Designing a nanobody against YkoI

The target was YkoI, a putative membrane protein from Kaistia.

Target sequence, possibly a single domain: MSNALKPAVMALILLALSGAPAFANGCLSQSEARQAVQSGQAVSLSQLRAGIPGEVLSAQLCQSGGGLVYMVSVLVDGGQVKRLRVDATSGAVSGN

Starting nanobody, numbered sequentially like the target: QVQLVESGGGLVQAGGSLRLSCAASERLSSIYVMGWFRQAPGKEREFVAAINLIKDKTDYADSVKGRFTISRDNNKNTISLQMNSLKPEDTAVYYCAAYVKSESSSEGLYDEHWGQGTQVTVSS

A model of the two together, with the target as the first chain:
Amino acid sequence: MSNALKPAVMALILLALSGAPAFANGCLSQSEARQAVQSGQAVSLSQLRAGIPGEVLSAQLCQSGGGLVYMVSVLVDGGQVKRLRVDATSGAVSGN
Amino acid sequence: QVQLVESGGGLVQAGGSLRLSCAASERLSSIYVMGWFRQAPGKEREFVAAINLIKDKTDYADSVKGRFTISRDNNKNTISLQMNSLKPEDTAVYYCAAYVKSESSSEGLYDEHWGQGTQVTVSS
């Protein structure tokens, strides 16, 4: 009756969702941050560095208010550590 | 990887003193900056004091200047925070932080390490 159709024609795909990276209202892992930069969702920190006051000690890419921001620790005037938010696309700096 | 362990927290009456210590698993000479942060319930973690271990320079948040003193002991691989004239507003979990040259430091960033924190409670 029906031809013996090859199994490769229609495969029922079991959707085991190993999902795409999901950004929570929180901070991205190193691999998630790399993906965000590679995909253009964030500008690399090295490109934004010139607009950041002080010496950057550490940075982490985080989701905040529907966009991505770098949470940055900087050493200012050789003494105080400040934590700044840097918009990951515009480079706008805010924080204390 | 650097591990940090805080100690010296506790309950103290206003006007009292406490001394916090933070022991590092590495020699202080291999660490760029160490410092203290604190977090009260419902608030963001805030800067308290830091020491640049290379330049031997200290700095403090305005709210603690004159009352708190950060110091180092290279032989014990510790920094300390002497807290005098304590106020109820100083009540928080105090965290030690360290900034160390990153193992993947092609861009000159530092790894940020935190202790688990020690509770300081200042009663009125």
């Amino acid at each position: 009756m029906s031809n013996a159709l090859k199994p490769a024609v229609m495969a029922l795909i079991l959707l085991a969702l190993s999902g795409a990276p999901a950004f929570a209202n929180g901070c991205l892992s190193q691999s998630e941050a790399r993906q965000a930069v590679q995909s253009g969702q964030a500008v690399s920190l090295s490109q934004l560095r010139a607009g950041i006051p002080g010496e950057v000690l550490s940075a982490q890419l985080c989701q905040s208010g529907g966009g991505l921001v770098y949470m940055v620790s900087v050493l200012v005037d050789g003494g105080q550590v400040k934590r700044l938010r840097v918009d990951a696309t515009s480079g706008a700096v805010s924080g204390n | 990887q650097v591990q940090l362990v805080e100690s010296g927290g506790g309950l103290v009456q206003a006007g009292g003193s406490l001394r916090l210590s933070c022991a590092a698993s590495e020699r202080l000479s291999s660490i760029y900056v160490m410092g203290w942060f604190r977090q009260a319930p419902g608030k963001e973690r805030e800067f308290v004091a830091a020491i640049n271990l290379i330049k031997d320079k200290t700095d403090y948040a305005d709210s603690v200047k004159g009352r708190f003193t950060i110091s180092r002991d290279n032989n014990k691989n510790t920094i300390s925070l002497q807290m005098n004239s304590l106020k109820p507003e100083d009540t928080a979990v105090y965290y030690c932080a360290a900034y160390v040259k990153s193992e993947s430091s092609s861009e000159g960033l530092y790894d940020e390490h935190w202790g688990q924190g020690t509770q300081v409670t200042v009663s009125s």

All structures and binding effects described here were computed, and none was measured.

The first design carried Y99L in the binder's CDR3 and ranked far lower than the starting nanobody, our initial reference. Y99 had rested against the target's strand residues L57, S73 and V81. With leucine, the complex could not be modelled reliably, suggesting that this patch needed a broader side chain.

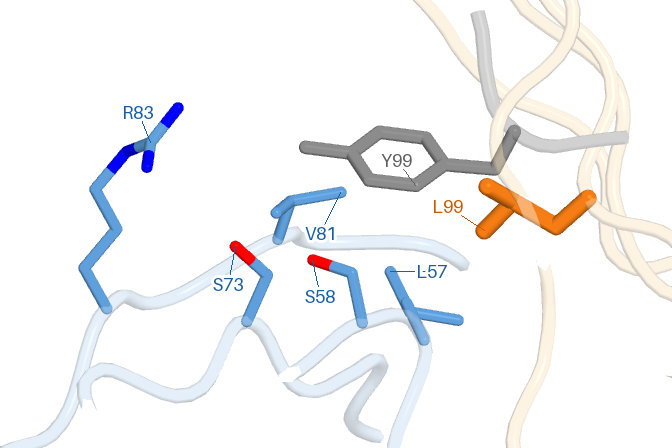
Y99L is shown near target L57, S73 and V81, with the old side chain gray, the new one orange and the target's residues blue. Only one of the repeated predictions is pictured each time, with dashes for its possible hydrogen bonds; the text goes by what most predictions agree on, which may be fewer bonds.

Pairing Y99M with L109Y also gave a large predicted loss. Methionine replaced the ring at 99 with a flexible chain, while tyrosine added bulk where the binder's L109 had met target V56. The binding arrangement became uncertain, and either mutation could have been responsible.

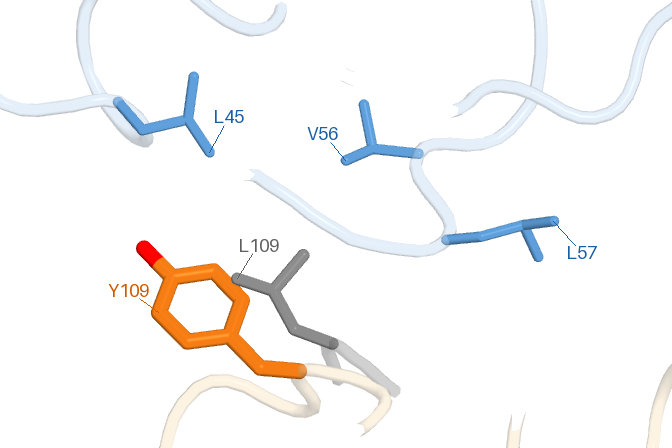
L109Y is overlaid on the reference pose near target L45, V56 and L57.

With Y99V, predicted binding was reduced, and again no dependable complex emerged. Valine is hydrophobic but short, and probably could not span target L57, S73 and V81 as the ring had.

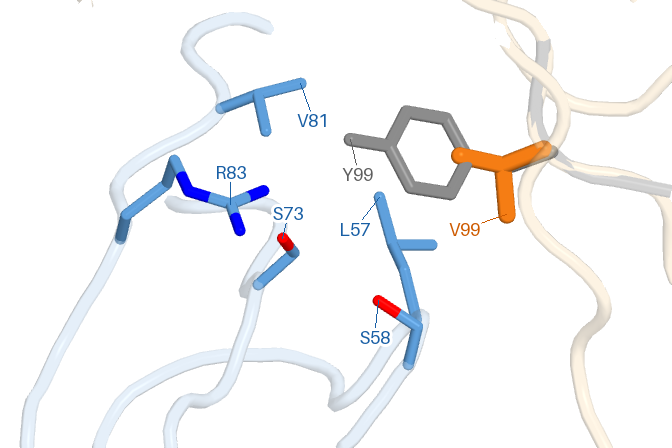
Y99V is overlaid on the reference pose beside target L57, S73 and V81.

The combination of V33A in CDR1 and D59N in CDR2 ranked lower. Binder V33 had only brushed target L75 and V81, whereas D59 had lain against G79 and hydrogen-bonded to the backbone of Q80. Trimming one side chain and neutralizing the other left the placement unclear, with no way to separate their effects.

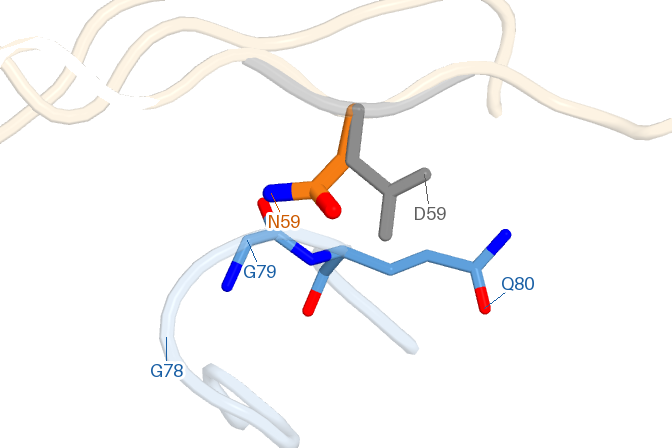
D59N is overlaid on the reference pose near target G78, G79 and Q80.

D59S brought a large predicted gain and became the reference. Serine traded aspartate's hydrogen bond to the target's Q80 backbone for one to the G79 backbone, and nestled against both residues. Glycines leave the main chain exposed, and a small, neutral hydroxyl could plausibly approach it without the cost of burying a charge.

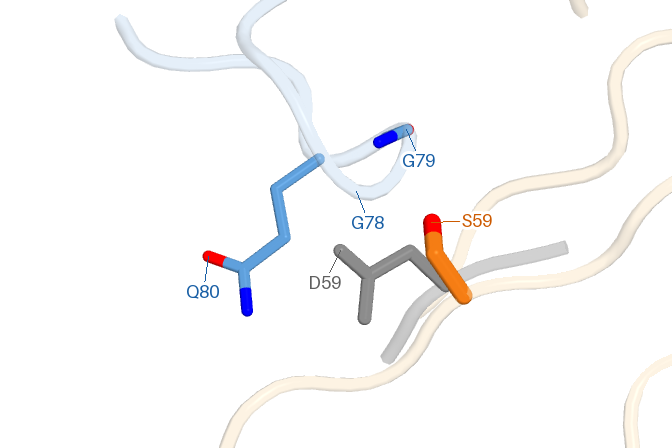
D59S is shown beside target G78, G79 and Q80.

Next came S59T with L109A, which ranked far lower and yielded no trustworthy pose. Threonine kept the hydroxyl but added a methyl group near target G79, while alanine shortened a leucine that grazed target V56 and L57 in this reference. Crowding at the first site or lost coverage at the second might explain it.

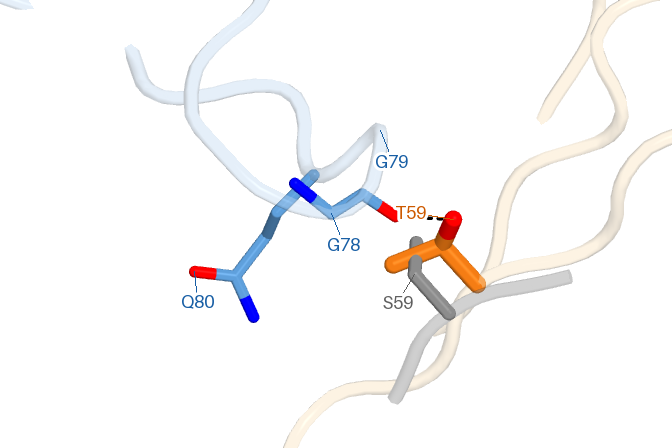
S59T is shown with target G78, G79 and Q80.

Y32K, in CDR1, improved predicted binding and was carried forward. Tyrosine had hydrogen-bonded to target E55 and touched L57 and L75. Lysine formed a salt bridge with E55 while staying against L57, and that charge pairing likely helped. Nearby, binder V33 settled against target L75, and binder Y99 gained contact with target S58 as binder E112 lost some.

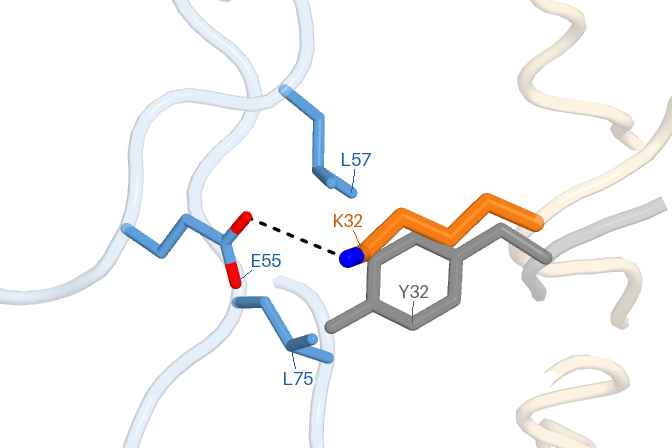
Y32K is shown with target E55, L57 and L75.

After E107D in CDR3, predicted binding was essentially unchanged, so the reference stayed. Neither acid made lasting contact with the target, which fit the indifference to a shorter side chain.

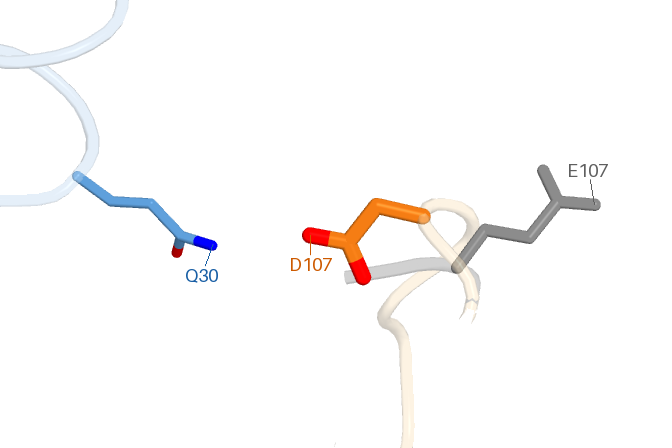
E107D is shown with target Q30.

The L109I design was predicted to bind much more weakly. Leucine had sat against target V56, but isoleucine only skimmed L45 and the stretch from V56 to A59, and the pose shifted. Binder V33 moved from target L75 to L57, and binder E44 lost a salt bridge with target R85. These side chains are isomers, so branching closer to the backbone seemed to be the problem.

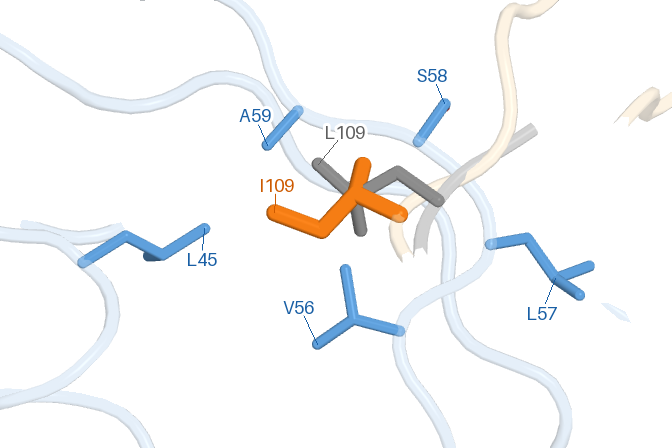
L109I is shown near target L45, V56, L57, S58 and A59.

One position earlier, G108L produced a large predicted loss and an unresolved binding arrangement. The binder's glycine had made only glancing contact with target V56, too little to explain the result. Perhaps CDR3 needed its flexibility or small size to position the neighboring residues.

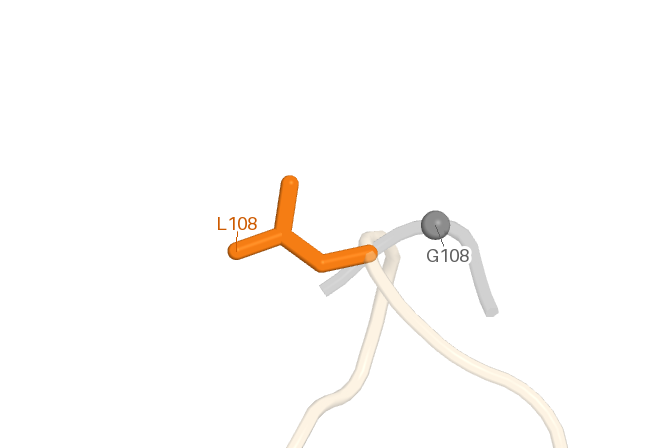
G108L is overlaid on the reference pose, with no target residue close enough to be drawn.

Y110F ranked far lower. Like the binder's tyrosine, phenylalanine lay against target L57 and shared a backbone-to-backbone hydrogen bond with it. Elsewhere, the framework residue W114 lost contact with target R83. The local contacts did not explain so large an effect from removing a hydroxyl.

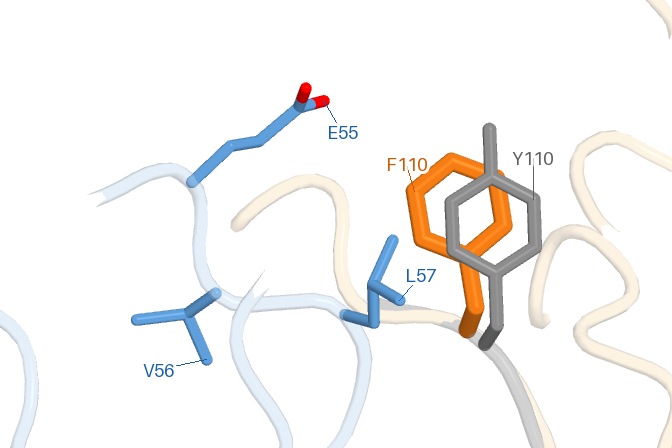
Y110F is shown beside target E55, V56 and L57.

Restoring aspartate with S59D sharply reduced predicted binding. Serine had been touching target G79 and hydrogen-bonding to its backbone, and without it the nanobody could not be placed with confidence. The preference for serine therefore held with K32 present.

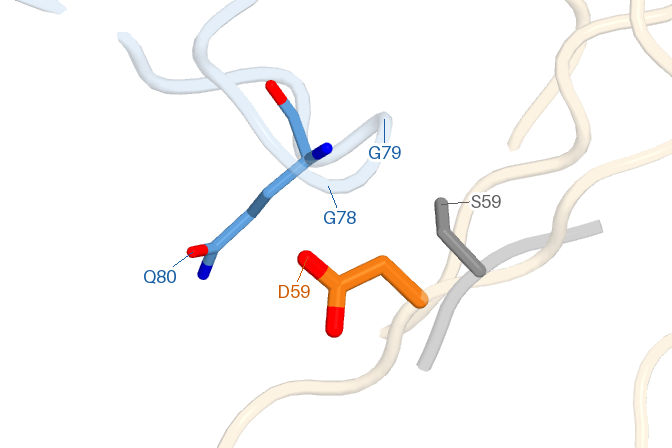
S59D is shown near target G78, G79 and Q80.

Together, Y110M and E112Q gave a large predicted loss, with no reliable complex. Methionine removed the binder's ring beside target L57. Binder E112 had hydrogen-bonded to target S58 and S73 and formed a salt bridge with R83, a charge pairing that glutamine cannot make. Both were plausible causes, and neither was tested alone.

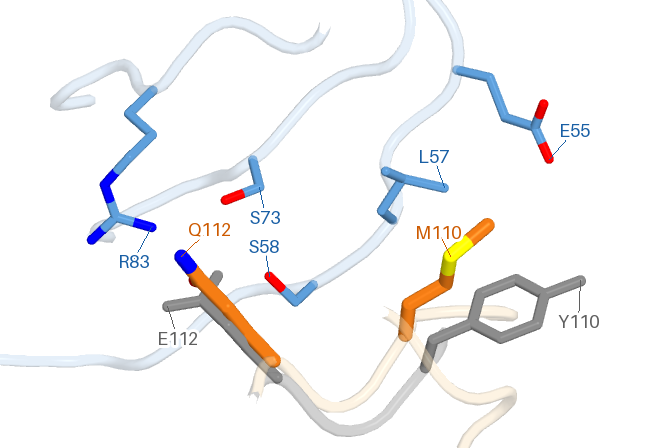
Y110M and E112Q are overlaid on the reference pose near target L57, S58, S73 and R83.

The design with Y99R and Y110W was predicted to bind far more weakly, and its pose was uncertain. Binder Y99 had covered target L57, S58, S73 and V81, with a hydrogen bond to S73. Arginine would bring positive charge to this partly hydrophobic patch near target R83, while tryptophan at 110 might crowd L57. Their contributions could not be separated.

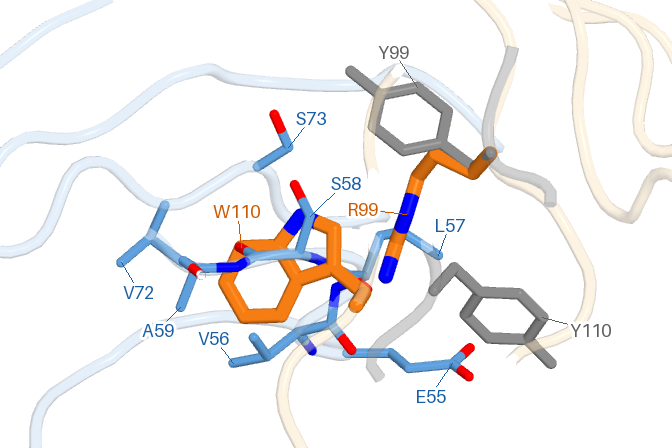
Y99R and Y110W are overlaid on the reference pose near target V56, L57, S58 and S73.

L53F combined with Y99W ranked higher, and both mutations entered the reference. Position 53, in CDR2, had no persistent target contact with either side chain. Tryptophan at 99 kept tyrosine's contacts with target L57, S73 and V81, but hydrogen-bonded to S58 in place of S73. A broad ring with a hydrogen-bond donor plausibly suited this mixed surface, though an indirect contribution from F53 remained possible.

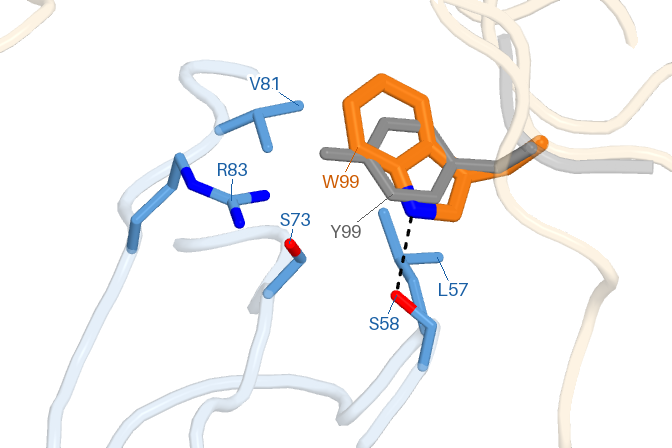
Y99W is shown with target L57, S58, S73 and V81.

For F53L with S59D, predicted binding was greatly reduced. Binder position 53 still stayed clear of the target. Serine, which in this reference hydrogen-bonded to the target's G78 backbone, gave way to an aspartate that touched G78, G79 and Q80 without that bond. Binder K57 also gained contact with G78. The result matched the earlier loss from S59D alone, but left the role of F53 open.

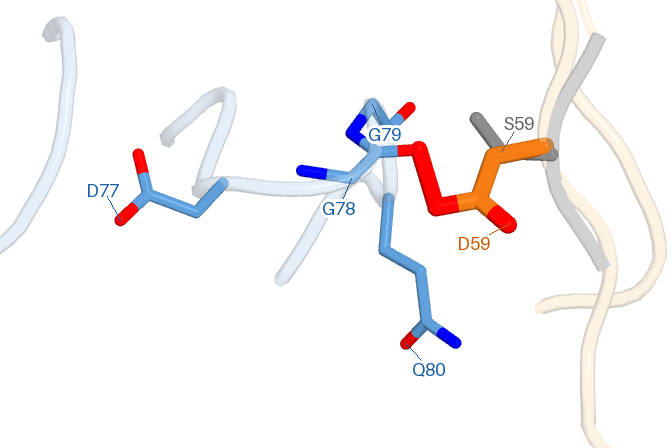
S59D is shown with target D77, G78, G79 and Q80.

K32S led to a large predicted loss. Lysine's salt bridge to target E55 and its contact with L57 both disappeared, and serine found no stable partner. Binder V33 also let go of target L75, and binder S59 lost its bond to the G78 backbone. Lysine's reach and charge may thus have helped seat both CDR1 and CDR2.

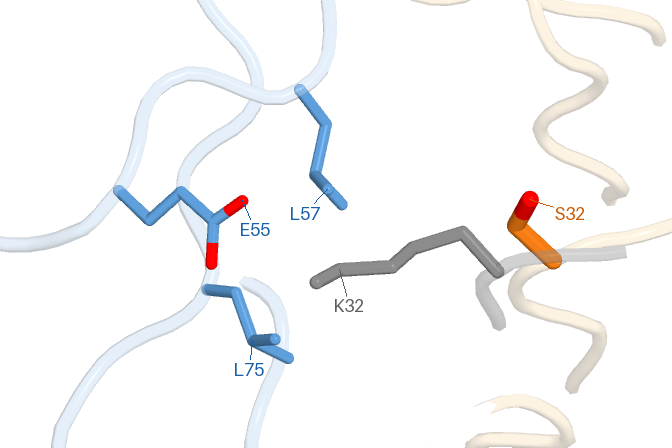
K32S is shown near target E55, L57 and L75.

The V33E and L109Y design ranked far lower. Binder position 33 exchanged contact with target L75 for V81, putting an acid against a hydrophobic side chain. Tyrosine at 109 kept target V56 and also reached M10 and L45. The buried charge or the extra bulk could have been costly, and the wider contact did not compensate.

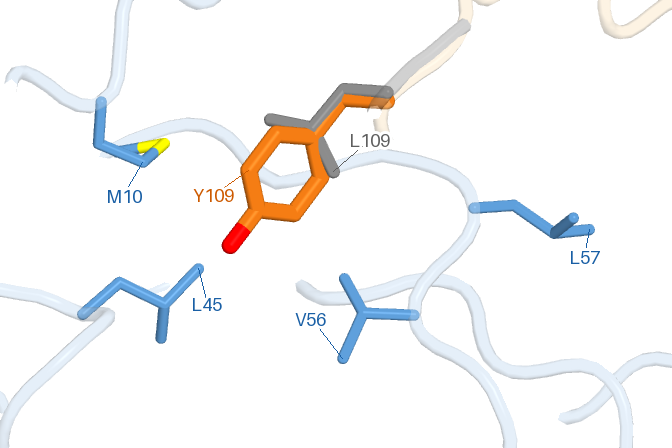
L109Y is shown near target M10, L45, V56 and L57, with the reference binder overlaid on the new pose.

The best design overall carried Y32K, L53F, D59S and Y99W. It ranked far higher than the starting nanobody, and its interface was predicted with confidence.

Final sequence: QVQLVESGGGLVQAGGSLRLSCAASERLSSIKVMGWFRQAPGKEREFVAAINFIKDKTSYADSVKGRFTISRDNNKNTISLQMNSLKPEDTAVYYCAAWVKSESSSEGLYDEHWGQGTQVTVSS

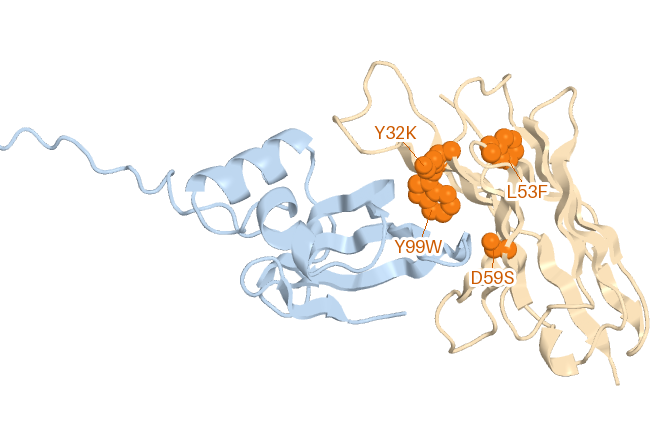
The whole final complex is shown with the target pale blue, the binder pale orange and the side chains that differ from the start as orange spheres.

The predictions favored a binder that covered the target's strands around L57 and V81 and met the surrounding polar groups with suitable partners. At binder position 99, that meant a large aromatic able to hydrogen-bond, tyrosine or tryptophan. At 32, it meant a long, positive side chain for target E55, and at 59, a small, neutral serine for the backbone around target G78 and G79.

In CDR3, the predictions favored keeping G108, with L109 against target V56 and Y110 along L57. Binder E112 supplied an acid for target R83 and hydrogen bonds to S58 and S73, though it was never changed alone. Binder V33 covered target L75, while the untested framework residues F37 and F47 met V81, Y60 bonded to Q80 through its backbone, and W114 lay against R83.

The choices to avoid, by these predictions, were aliphatic side chains at 99, serine at 32, aspartate at 59 and bulk at 108. Even the conservative swaps L109I and Y110F brought large predicted losses, so that stretch of CDR3 appeared to need a very precise fit.